Engineer: The target is a bacterial protein-tyrosine-phosphatase: MPYKLLFVCLGNICRSPSAENIMNHLIDQASLNNTILCDSAGTAGYHIGAAPDRRMSAAAENKLGFKLIGQARQFQIRDFQEFDLILAMDRNNYDDILAVDRSGQYHSKVRLMCDFCSTHTLKEVPDPYYGGVEGFNQVIDLLMDACEGLLKHITQK

The starting binder is a nanobody: QVQLVETGGGLVQPGGSLRLSCTASGFTSNVYKSNWVRQAPGKGLEWLSGIRFVTDRAYYADSVKGRFTISRDNAKNTLYLQMNSLQPDDTAVYFCARYDRSGRSLSAIYWGQGTQVTVSS

Predicted starting complex, target first:
Amino acid sequence: MPYKLLFVCLGNICRSPSAENIMNHLIDQASLNNTILCDSAGTAGYHIGAAPDRRMSAAAENKLGFKLIGQARQFQIRDFQEFDLILAMDRNNYDDILAVDRSGQYHSKVRLMCDFCSTHTLKEVPDPYYGGVEGFNQVIDLLMDACEGLLKHITQK
Amino acid sequence: QVQLVETGGGLVQPGGSLRLSCTASGFTSNVYKSNWVRQAPGKGLEWLSGIRFVTDRAYYADSVKGRFTISRDNAKNTLYLQMNSLQPDDTAVYFCARYDRSGRSLSAIYWGQGTQVTVSS
Repeated sequence: MPYKLLFVCLGNICRSPSAENIMNHLIDQASLNNTILCDSAGTAGYHIGAAPDRRMSAAAENKLGFKLIGQARQFQIRDFQEFDLILAMDRNNYDDILAVDRSGQYHSKVRLMCDFCSTHTLKEVPDPYYGGVEGFNQVIDLLMDACEGLLKHITQK
Repeated sequence: QVQLVETGGGLVQPGGSLRLSCTASGFTSNVYKSNWVRQAPGKGLEWLSGIRFVTDRAYYADSVKGRFTISRDNAKNTLYLQMNSLQPDDTAVYFCARYDRSGRSLSAIYWGQGTQVTVSS
């Protein structure tokens, strides 16, 4: 049975699809394609069905050599049962996810993405939506670090 | 070698129903997202519905929620779109699209050729 990850941000067009695509890239390089599966979602429904933000995808292609692909969807209460680990990009995302779990029984499944960084000291993945090109690049670098740490965490136990 | 083929389009009267099929061949991975997308004459692409491989759950655009149902049959490698209560503004070419990590390539989107749906009296 594969280990299932869900990456969650606000709109599911910048940060969380970047994390999903980066993690898929790392999983493929490690030949873990049937062992670890991932998806992404947003706490809001502003962009349901949308592809990742073009500016974000351009940054990923420039820095990593691949475009981001995906279709935005909203986080749902059933995601708590379907996924083994849920990764919030920032504290607002974290709080919104926990608010869906009114009983509190799934709170231990929810972690901040930056908890897995090894070379960055930021505690949250900043929202680049209203920023310039440097904001998208910063998010890509941060998510590479966090995804590498996450993969190490999952495979080392 | 990978291929998606849509079938089941045609002419239907307003209020009618159609079921579209999309048969996949040549794919070797079960790690994918499957979608239905349409393009009305002179318009851009509109995402309608998708299934996520991780959970096998369906998601819908608000414009089709309650009228359209996506499903799949893994044994037949076929994706379906059941369309009910069709109206003239549902007239479009309907495509299936697959977000897949087949082969040595990075993640990619694969498209079928499309099938025409025309809703008219």

Which part of the target are we looking at?

Analyst: The site includes a helix running through target Glu20, Asn24 and Asp28, a strand carrying Leu37 and Asp39, and loop residues from Phe66 to Arg73, with Arg78, Glu82 and Phe83 further along the chain. Numbering is sequential along each chain and follows no antibody scheme. Every structure and outcome here is computed, with nothing measured in a lab. The starting design, our first running best, has no reliable placement on the target.

Engineer: The first mutant combines Val54 to Trp and Thr55 to Asp in the binder's CDR2 with Arg101 to Ile in CDR3. How does it fare?

Analyst: The combination is expected to hurt, so the start stays. It adds bulk and an acid to CDR2 and takes a positive charge from CDR3, but neither design has a trustworthy pose, and no single edit can be blamed.

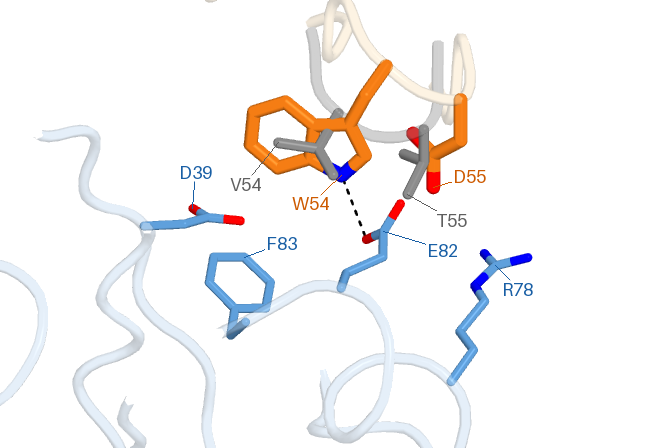
Val54 to Trp and Thr55 to Asp, with the old binder laid onto the new pose, show old side chains in gray, new ones in orange and target Asp39, Arg78, Glu82 and Phe83 in blue. Only one of the repeated predictions is pictured each time, with dashes for its possible hydrogen bonds; the text counts only contacts that most of the models share.

Engineer: What about Asn35 to Asp in CDR1?

Analyst: Predicted binding is weaker than for the start. The side chain keeps its shape and gains a negative charge, but with the placement still uncertain, no contact explains the loss.

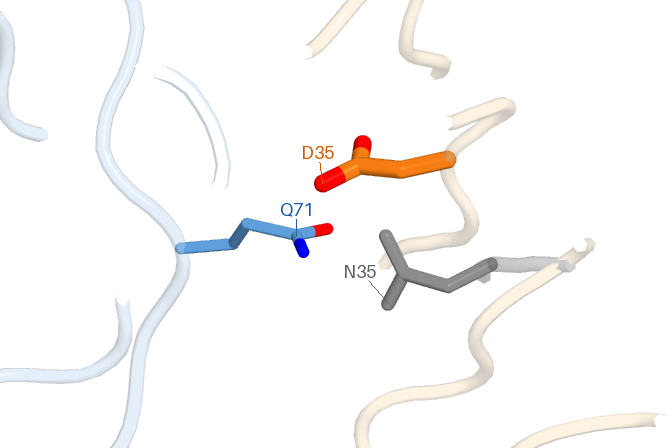
Binder Asn35 to Asp is shown with target Gln71.

Engineer: And Tyr59 to Met in CDR2?

Analyst: That is predicted to be harmful. A flexible chain replaces an aromatic ring and its hydroxyl, though there is no dependable pose to say why that matters.

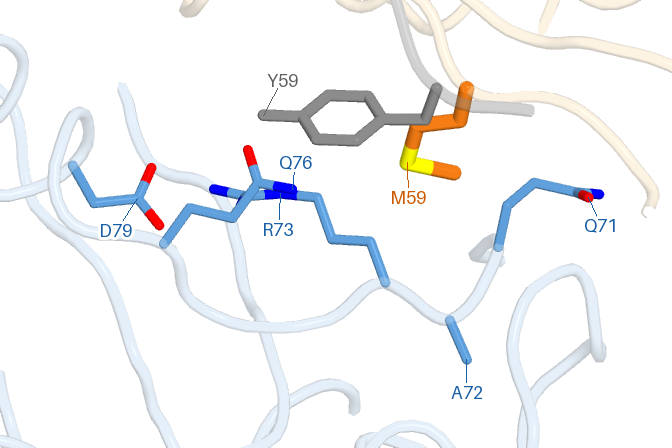
Binder Tyr59 to Met is shown with target Gln71, Arg73 and Gln76.

Engineer: How does Arg57 to Asn, in the same loop, compare?

Analyst: The predicted effect is negative, and the start remains the running best. A long, positive side chain becomes a short, neutral one, again without a settled pose to interpret.

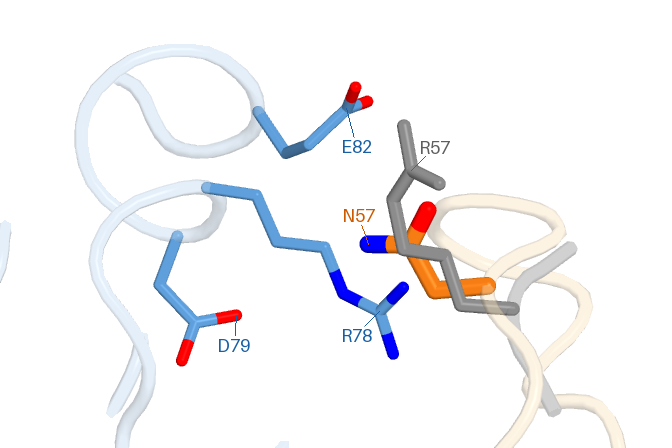
Binder Arg57 to Asn is shown with target Arg78, Asp79 and Glu82.

Engineer: What happens with Lys33 to Arg in CDR1, plus Arg101 to Leu and Leu106 to Pro in CDR3?

Analyst: This mutant is predicted to stabilize the complex greatly, and it becomes the running best with all three edits. The binder now has a well-defined pose. Its Arg33 forms salt bridges with target Glu20 and Asp39 and a hydrogen bond to Gln71. Binder Leu101 rests against target Ile69 and uses its backbone to hydrogen-bond to Asn24, while binder Pro106 has no consistent partner.

Arginine's broad, charged tip can engage several partners more readily than lysine's, and proline may stiffen the loop. Both are plausible reasons, but this mutant cannot separate them.

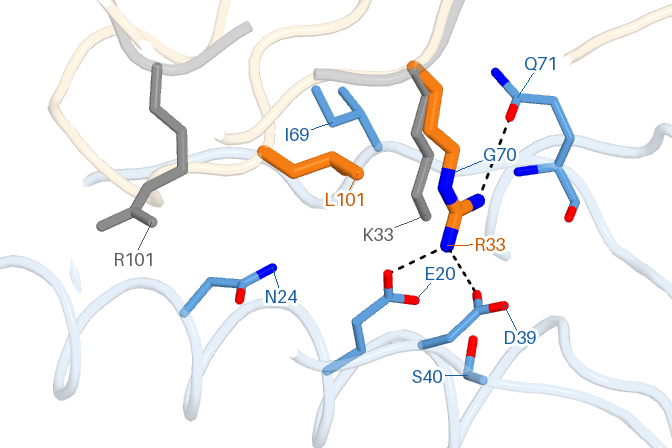
Binder Lys33 to Arg and Arg101 to Leu are shown with target Glu20, Asn24, Asp39, Ile69 and Gln71, the old binder laid onto the new pose.

Engineer: Next come Arg57 to Gln in CDR2, and Asp100 to Lys and Gly103 to Tyr in CDR3. What is the result?

Analyst: They are expected to hurt badly, and none is kept. In the running best, binder Arg57 forms a salt bridge with target Glu82 and lies against Arg78 despite their like charges. Binder Asp100 only grazes target Ile69, as binder Gly103 does target His25 and Phe66. The mutant has no reliable pose. The lost salt bridge, the reversed charge or a large ring in place of glycine could each be responsible.

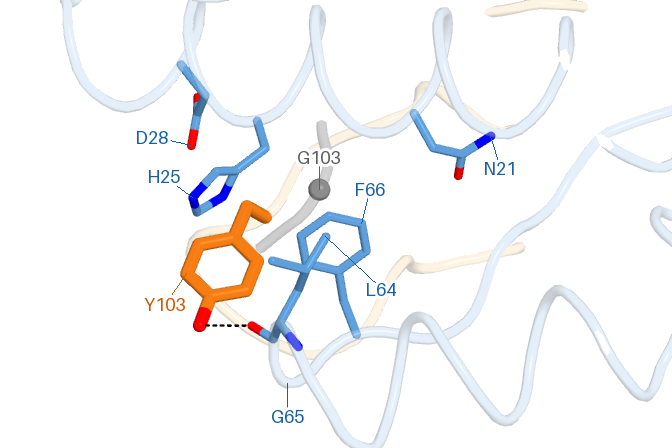
Binder Gly103 to Tyr is shown with target Asn21, His25, Asp28 and Phe66.

Engineer: What does Val31 to Gln in CDR1 do?

Analyst: It is predicted to be helpful and joins the running best. Valine only brushes target Asn24 and Asn33. Glutamine hydrogen-bonds to the backbone of target Asn33 and to Asn34, which suggests that a longer side chain ending in an amide suits this polar loop.

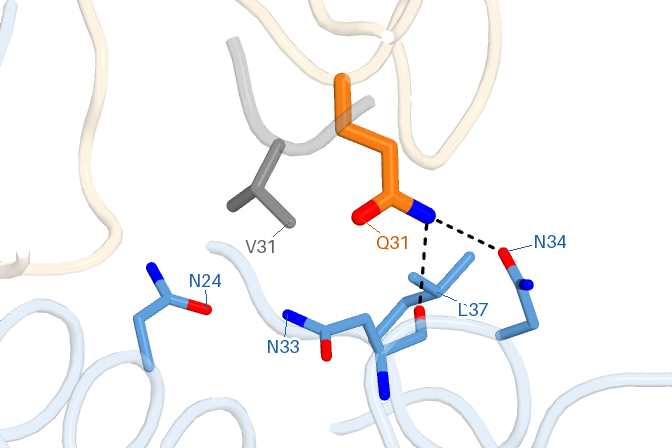
Binder Val31 to Gln is shown with target Asn24, Asn33 and Asn34.

Engineer: How about Asn35 to His, Tyr59 to Thr and Leu101 to Phe, one in each CDR?

Analyst: Predicted binding is much weaker, so the running best stands. Before the edits, binder Asn35 lightly touches target Gln71, binder Tyr59 lies against target Arg73, and binder Leu101 meets target Asn24 and Ile69. Afterward the placement is uncertain. The new rings may crowd the interface, or threonine may be too small to replace tyrosine, but the effects are entangled.

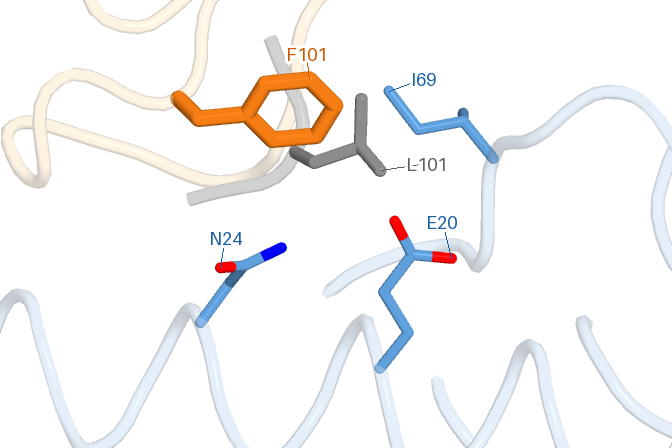
Binder Leu101 to Phe is shown with target Glu20, Asn24 and Ile69, the mutant laid onto the earlier design's pose.

Engineer: And Leu101 to Arg alone, which returns that CDR3 position to its starting residue?

Analyst: The predicted effect is positive, and Arg101 is carried forward. It gives up leucine's contact with target Ile69 but forms a salt bridge with Asp28. It also lies against target Asn24 and Asn33 and hydrogen-bonds to Asn24 and the backbones of Asn33 and Ile36. Nearby, binder Ser102 gains contacts with target Asn21, Asn24 and Ile69, while binder Arg104 leaves target Asp28.

A long, positive side chain seems to fit this acidic, polar helix face. The earlier triple mutant therefore probably owes its gain to Arg33, Pro106 or both.

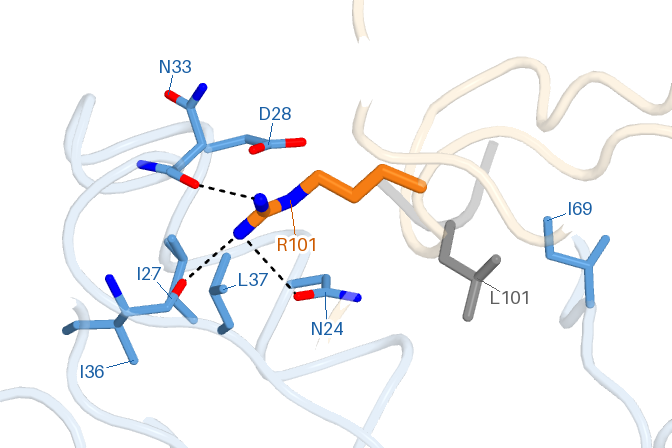
Binder Leu101 to Arg is shown with target Asn24, Asp28, Asn33, Ile36 and Ile69.

Engineer: What follows from Ser107 to Tyr, also in CDR3?

Analyst: Predicted binding is stronger, making this the running best. Like serine, tyrosine touches target Ile69, but it also reaches Glu20 with a hydrogen bond. Contacts shift along the loop too. Binder Tyr99 gains a hydrogen bond to target Gln71, and binder Pro106 settles against target Asn21 and His25. In exchange, binder Arg101 stops packing against target Asn33, and binder Ser102 loses its contact with target Asn21 and its hydrogen bond to Asn24. The benefit may come from both the longer reach and this reseating.

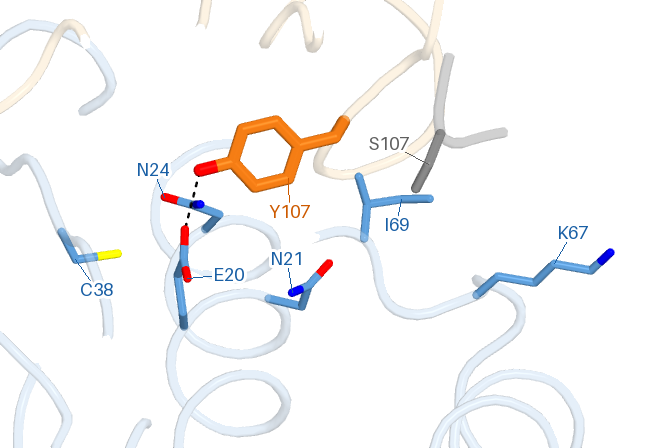
Binder Ser107 to Tyr is shown with target Glu20, Asn21, Asn24 and Ile69.

Engineer: What of Tyr59 to Glu in CDR2 with Arg101 to Ser and Tyr107 to Thr in CDR3?

Analyst: The set is predicted to destabilize the complex severely and is dropped. Binder Glu59 still lies against target Arg73. Binder Ser101 holds target Asn24 only through its own backbone, and the salt bridge to Asp28 is gone. Binder Thr107 touches target Phe66, Lys67 and Ile69 but makes no bond to Glu20.

Elsewhere, hydrogen bonds from binder Val54 to target Lys4 and from binder Tyr99 to target Gln71 disappear. New packing against target Leu37, Asp39 and Gln71 apparently cannot replace the polar contacts, though each edit's share is unknown.

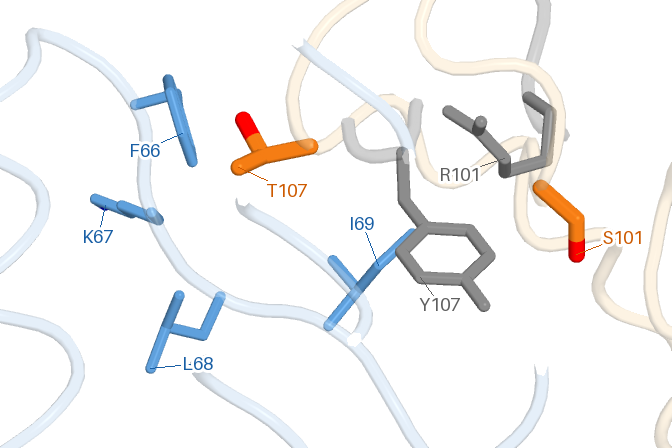
Binder Tyr107 to Thr and Arg101 to Ser are shown with target Phe66, Lys67 and Ile69, the old binder laid onto the new pose.

Engineer: How does Phe53 to Met in CDR2 fare?

Analyst: It is expected to hurt a great deal, so Phe53 stays. The ring makes only a glancing contact with target Leu37, yet with methionine the pose becomes unreliable. The contacts don't explain so large an effect. Perhaps the ring supports the shape of CDR2.

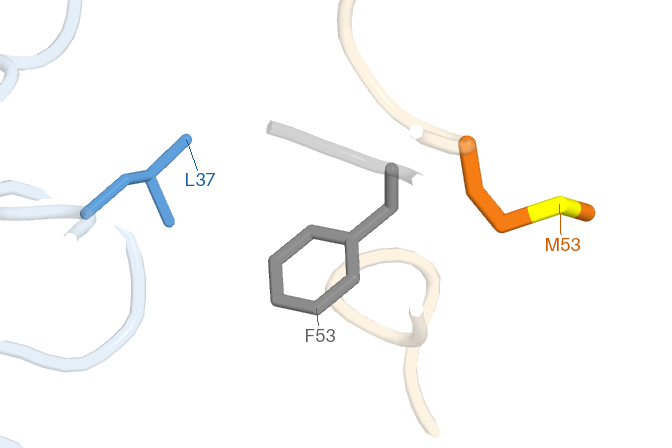
Binder Phe53 to Met is shown with target Leu37.

Engineer: And Arg101 to Gln in CDR3?

Analyst: The predicted effect is strongly negative, and arginine is retained. Its salt bridge to target Asp28 and hydrogen bond to Asn24 give way to faint contacts with Glu20, Asn24 and Ile69. Some new contacts appear elsewhere, but binder Arg52 loses its hydrogen bond to the backbone of target Ser40, and binder Tyr99 loses its bond to target Gln71. Polarity alone seems insufficient here without arginine's charge and reach.

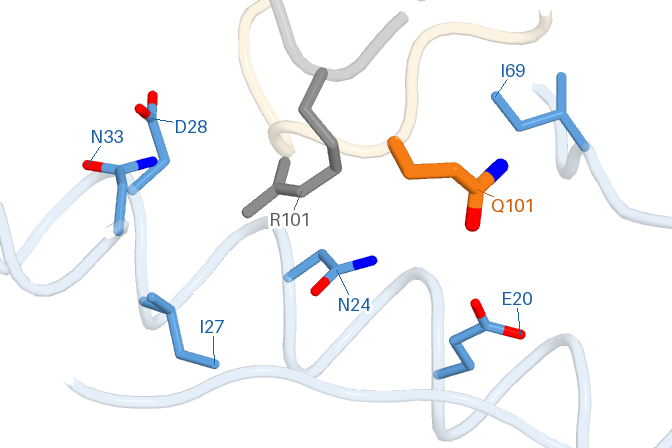
Binder Arg101 to Gln is shown with target Glu20, Asn24, Asp28 and Ile69.

Engineer: What about Pro106 to Ile, Tyr107 to Ser and Ile109 to Asp, all in CDR3?

Analyst: Together they are predicted to be very harmful, and the running best is unchanged. Binder Pro106 normally sits against target Asn21, His25 and Phe66, while binder Tyr107 and Ile109 meet target Ile69, with the tyrosine also bonded to Glu20. None of the replacements keeps a lasting contact, and binder Ser102 returning to target Asn21 and Asn24 does not compensate. Losing this largely nonpolar packing probably matters, but no one edit is isolated.

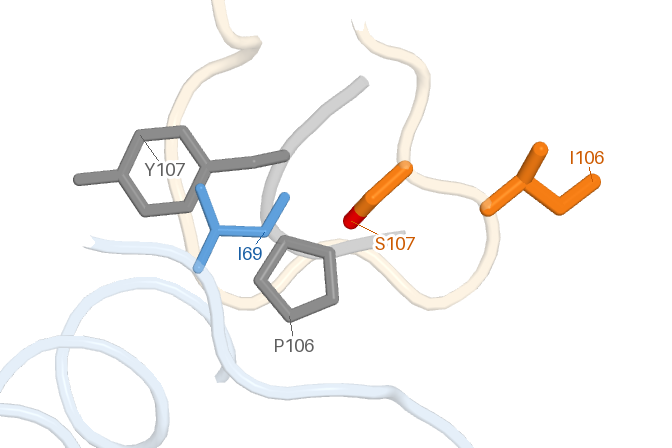
Binder Pro106 to Ile and Tyr107 to Ser are shown with target Ile69, the old binder laid onto the new pose.

Engineer: What does Tyr107 to Phe do on its own?

Analyst: Predicted binding is far weaker, so tyrosine stays. Phenylalanine still rests on target Ile69 but lacks the hydroxyl that bonds to Glu20. Serine and threonine have hydroxyls and don't make that bond either, so the position appears to need a hydroxyl held out at the end of a ring.

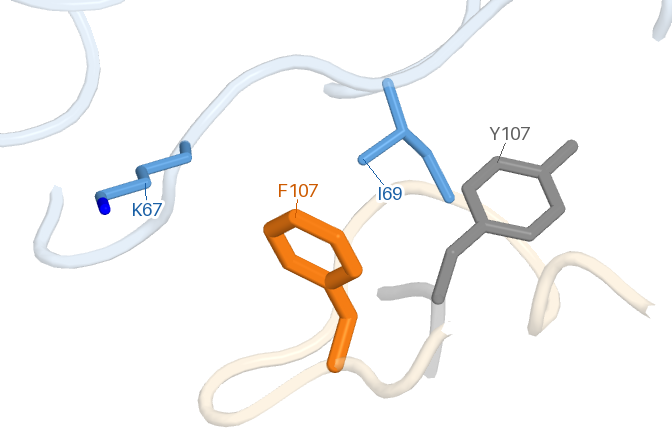
Binder Tyr107 to Phe is shown with target Lys67 and Ile69, the old binder laid onto the new pose.

Engineer: How about Phe53 to Asn in CDR2?

Analyst: It is predicted to destabilize the complex sharply and is not kept. As with methionine, the binder has no dependable pose. The light touch on target Leu37 is again too little to explain this, but losses with both a nonpolar and a polar replacement fit a structural role for the ring.

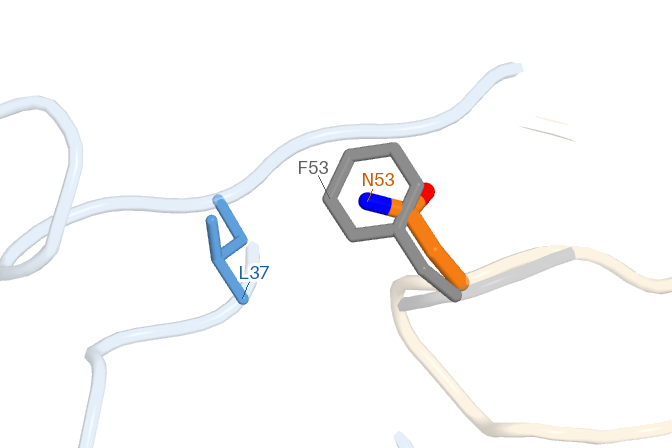
Binder Phe53 to Asn is shown with target Leu37.

Engineer: And Arg33 to Gln in CDR1?

Analyst: That edit is expected to hurt severely, and the running best holds. Glutamine loses the salt bridges to target Glu20 and Asp39 and only skims Gln71. Binder Arg101 also loses its salt bridge to target Asp28, and binder Val54 its backbone bond to target Lys4, despite new contacts elsewhere with target Leu37, Gln71 and Arg73. This suggests that Arg33 anchors the wider interface.

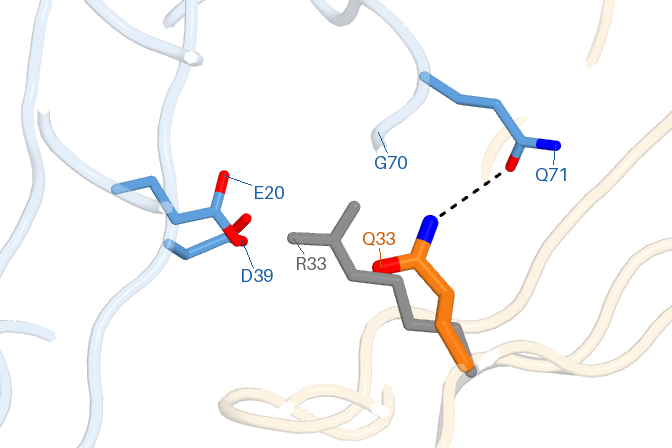
Binder Arg33 to Gln is shown with target Glu20, Asp39, Gly70 and Gln71.

Engineer: Which design comes out best overall?

Analyst: The one carrying Val31 to Gln, Lys33 to Arg, Leu106 to Pro and Ser107 to Tyr, with Arg101 as in the start. Its modelled interface is confident, and predicted binding is far stronger than for the start. Its sequence is: QVQLVETGGGLVQPGGSLRLSCTASGFTSNQYRSNWVRQAPGKGLEWLSGIRFVTDRAYYADSVKGRFTISRDNAKNTLYLQMNSLQPDDTAVYFCARYDRSGRSPYAIYWGQGTQVTVSS

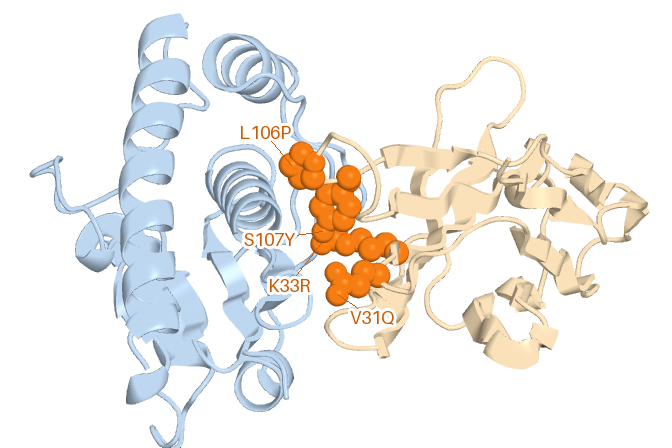
The whole final complex shows the target in pale blue and the binder in pale orange, with side chains that differ from the start as orange spheres.

Engineer: So what does this target want from a binder?

Analyst: The predictions favor long side chains that reach its acids: arginine at binder position 33 for target Glu20 and Asp39, arginine at 101 for target Asp28 and Asn24, and tyrosine at 107 for target Glu20 and Ile69. They also favor glutamine at 31 for the target's Asn33 and Asn34 loop, and phenylalanine at 53 despite its slight contact.

Other parts of the modelled interface are not tested singly in this pose. Binder Arg52 and Arg57 pair with target Asp39 and Glu82 respectively, binder Val54 and Thr55 meet target Phe83, binder Tyr99 and Ile109 lie against target Ile69, and binder Pro106 fits against target Asn21, His25 and Phe66.

The predictions disfavor neutralizing binder position 33 or 101, shortening Tyr107 or removing its hydroxyl, and replacing the ring at 53 with methionine or asparagine.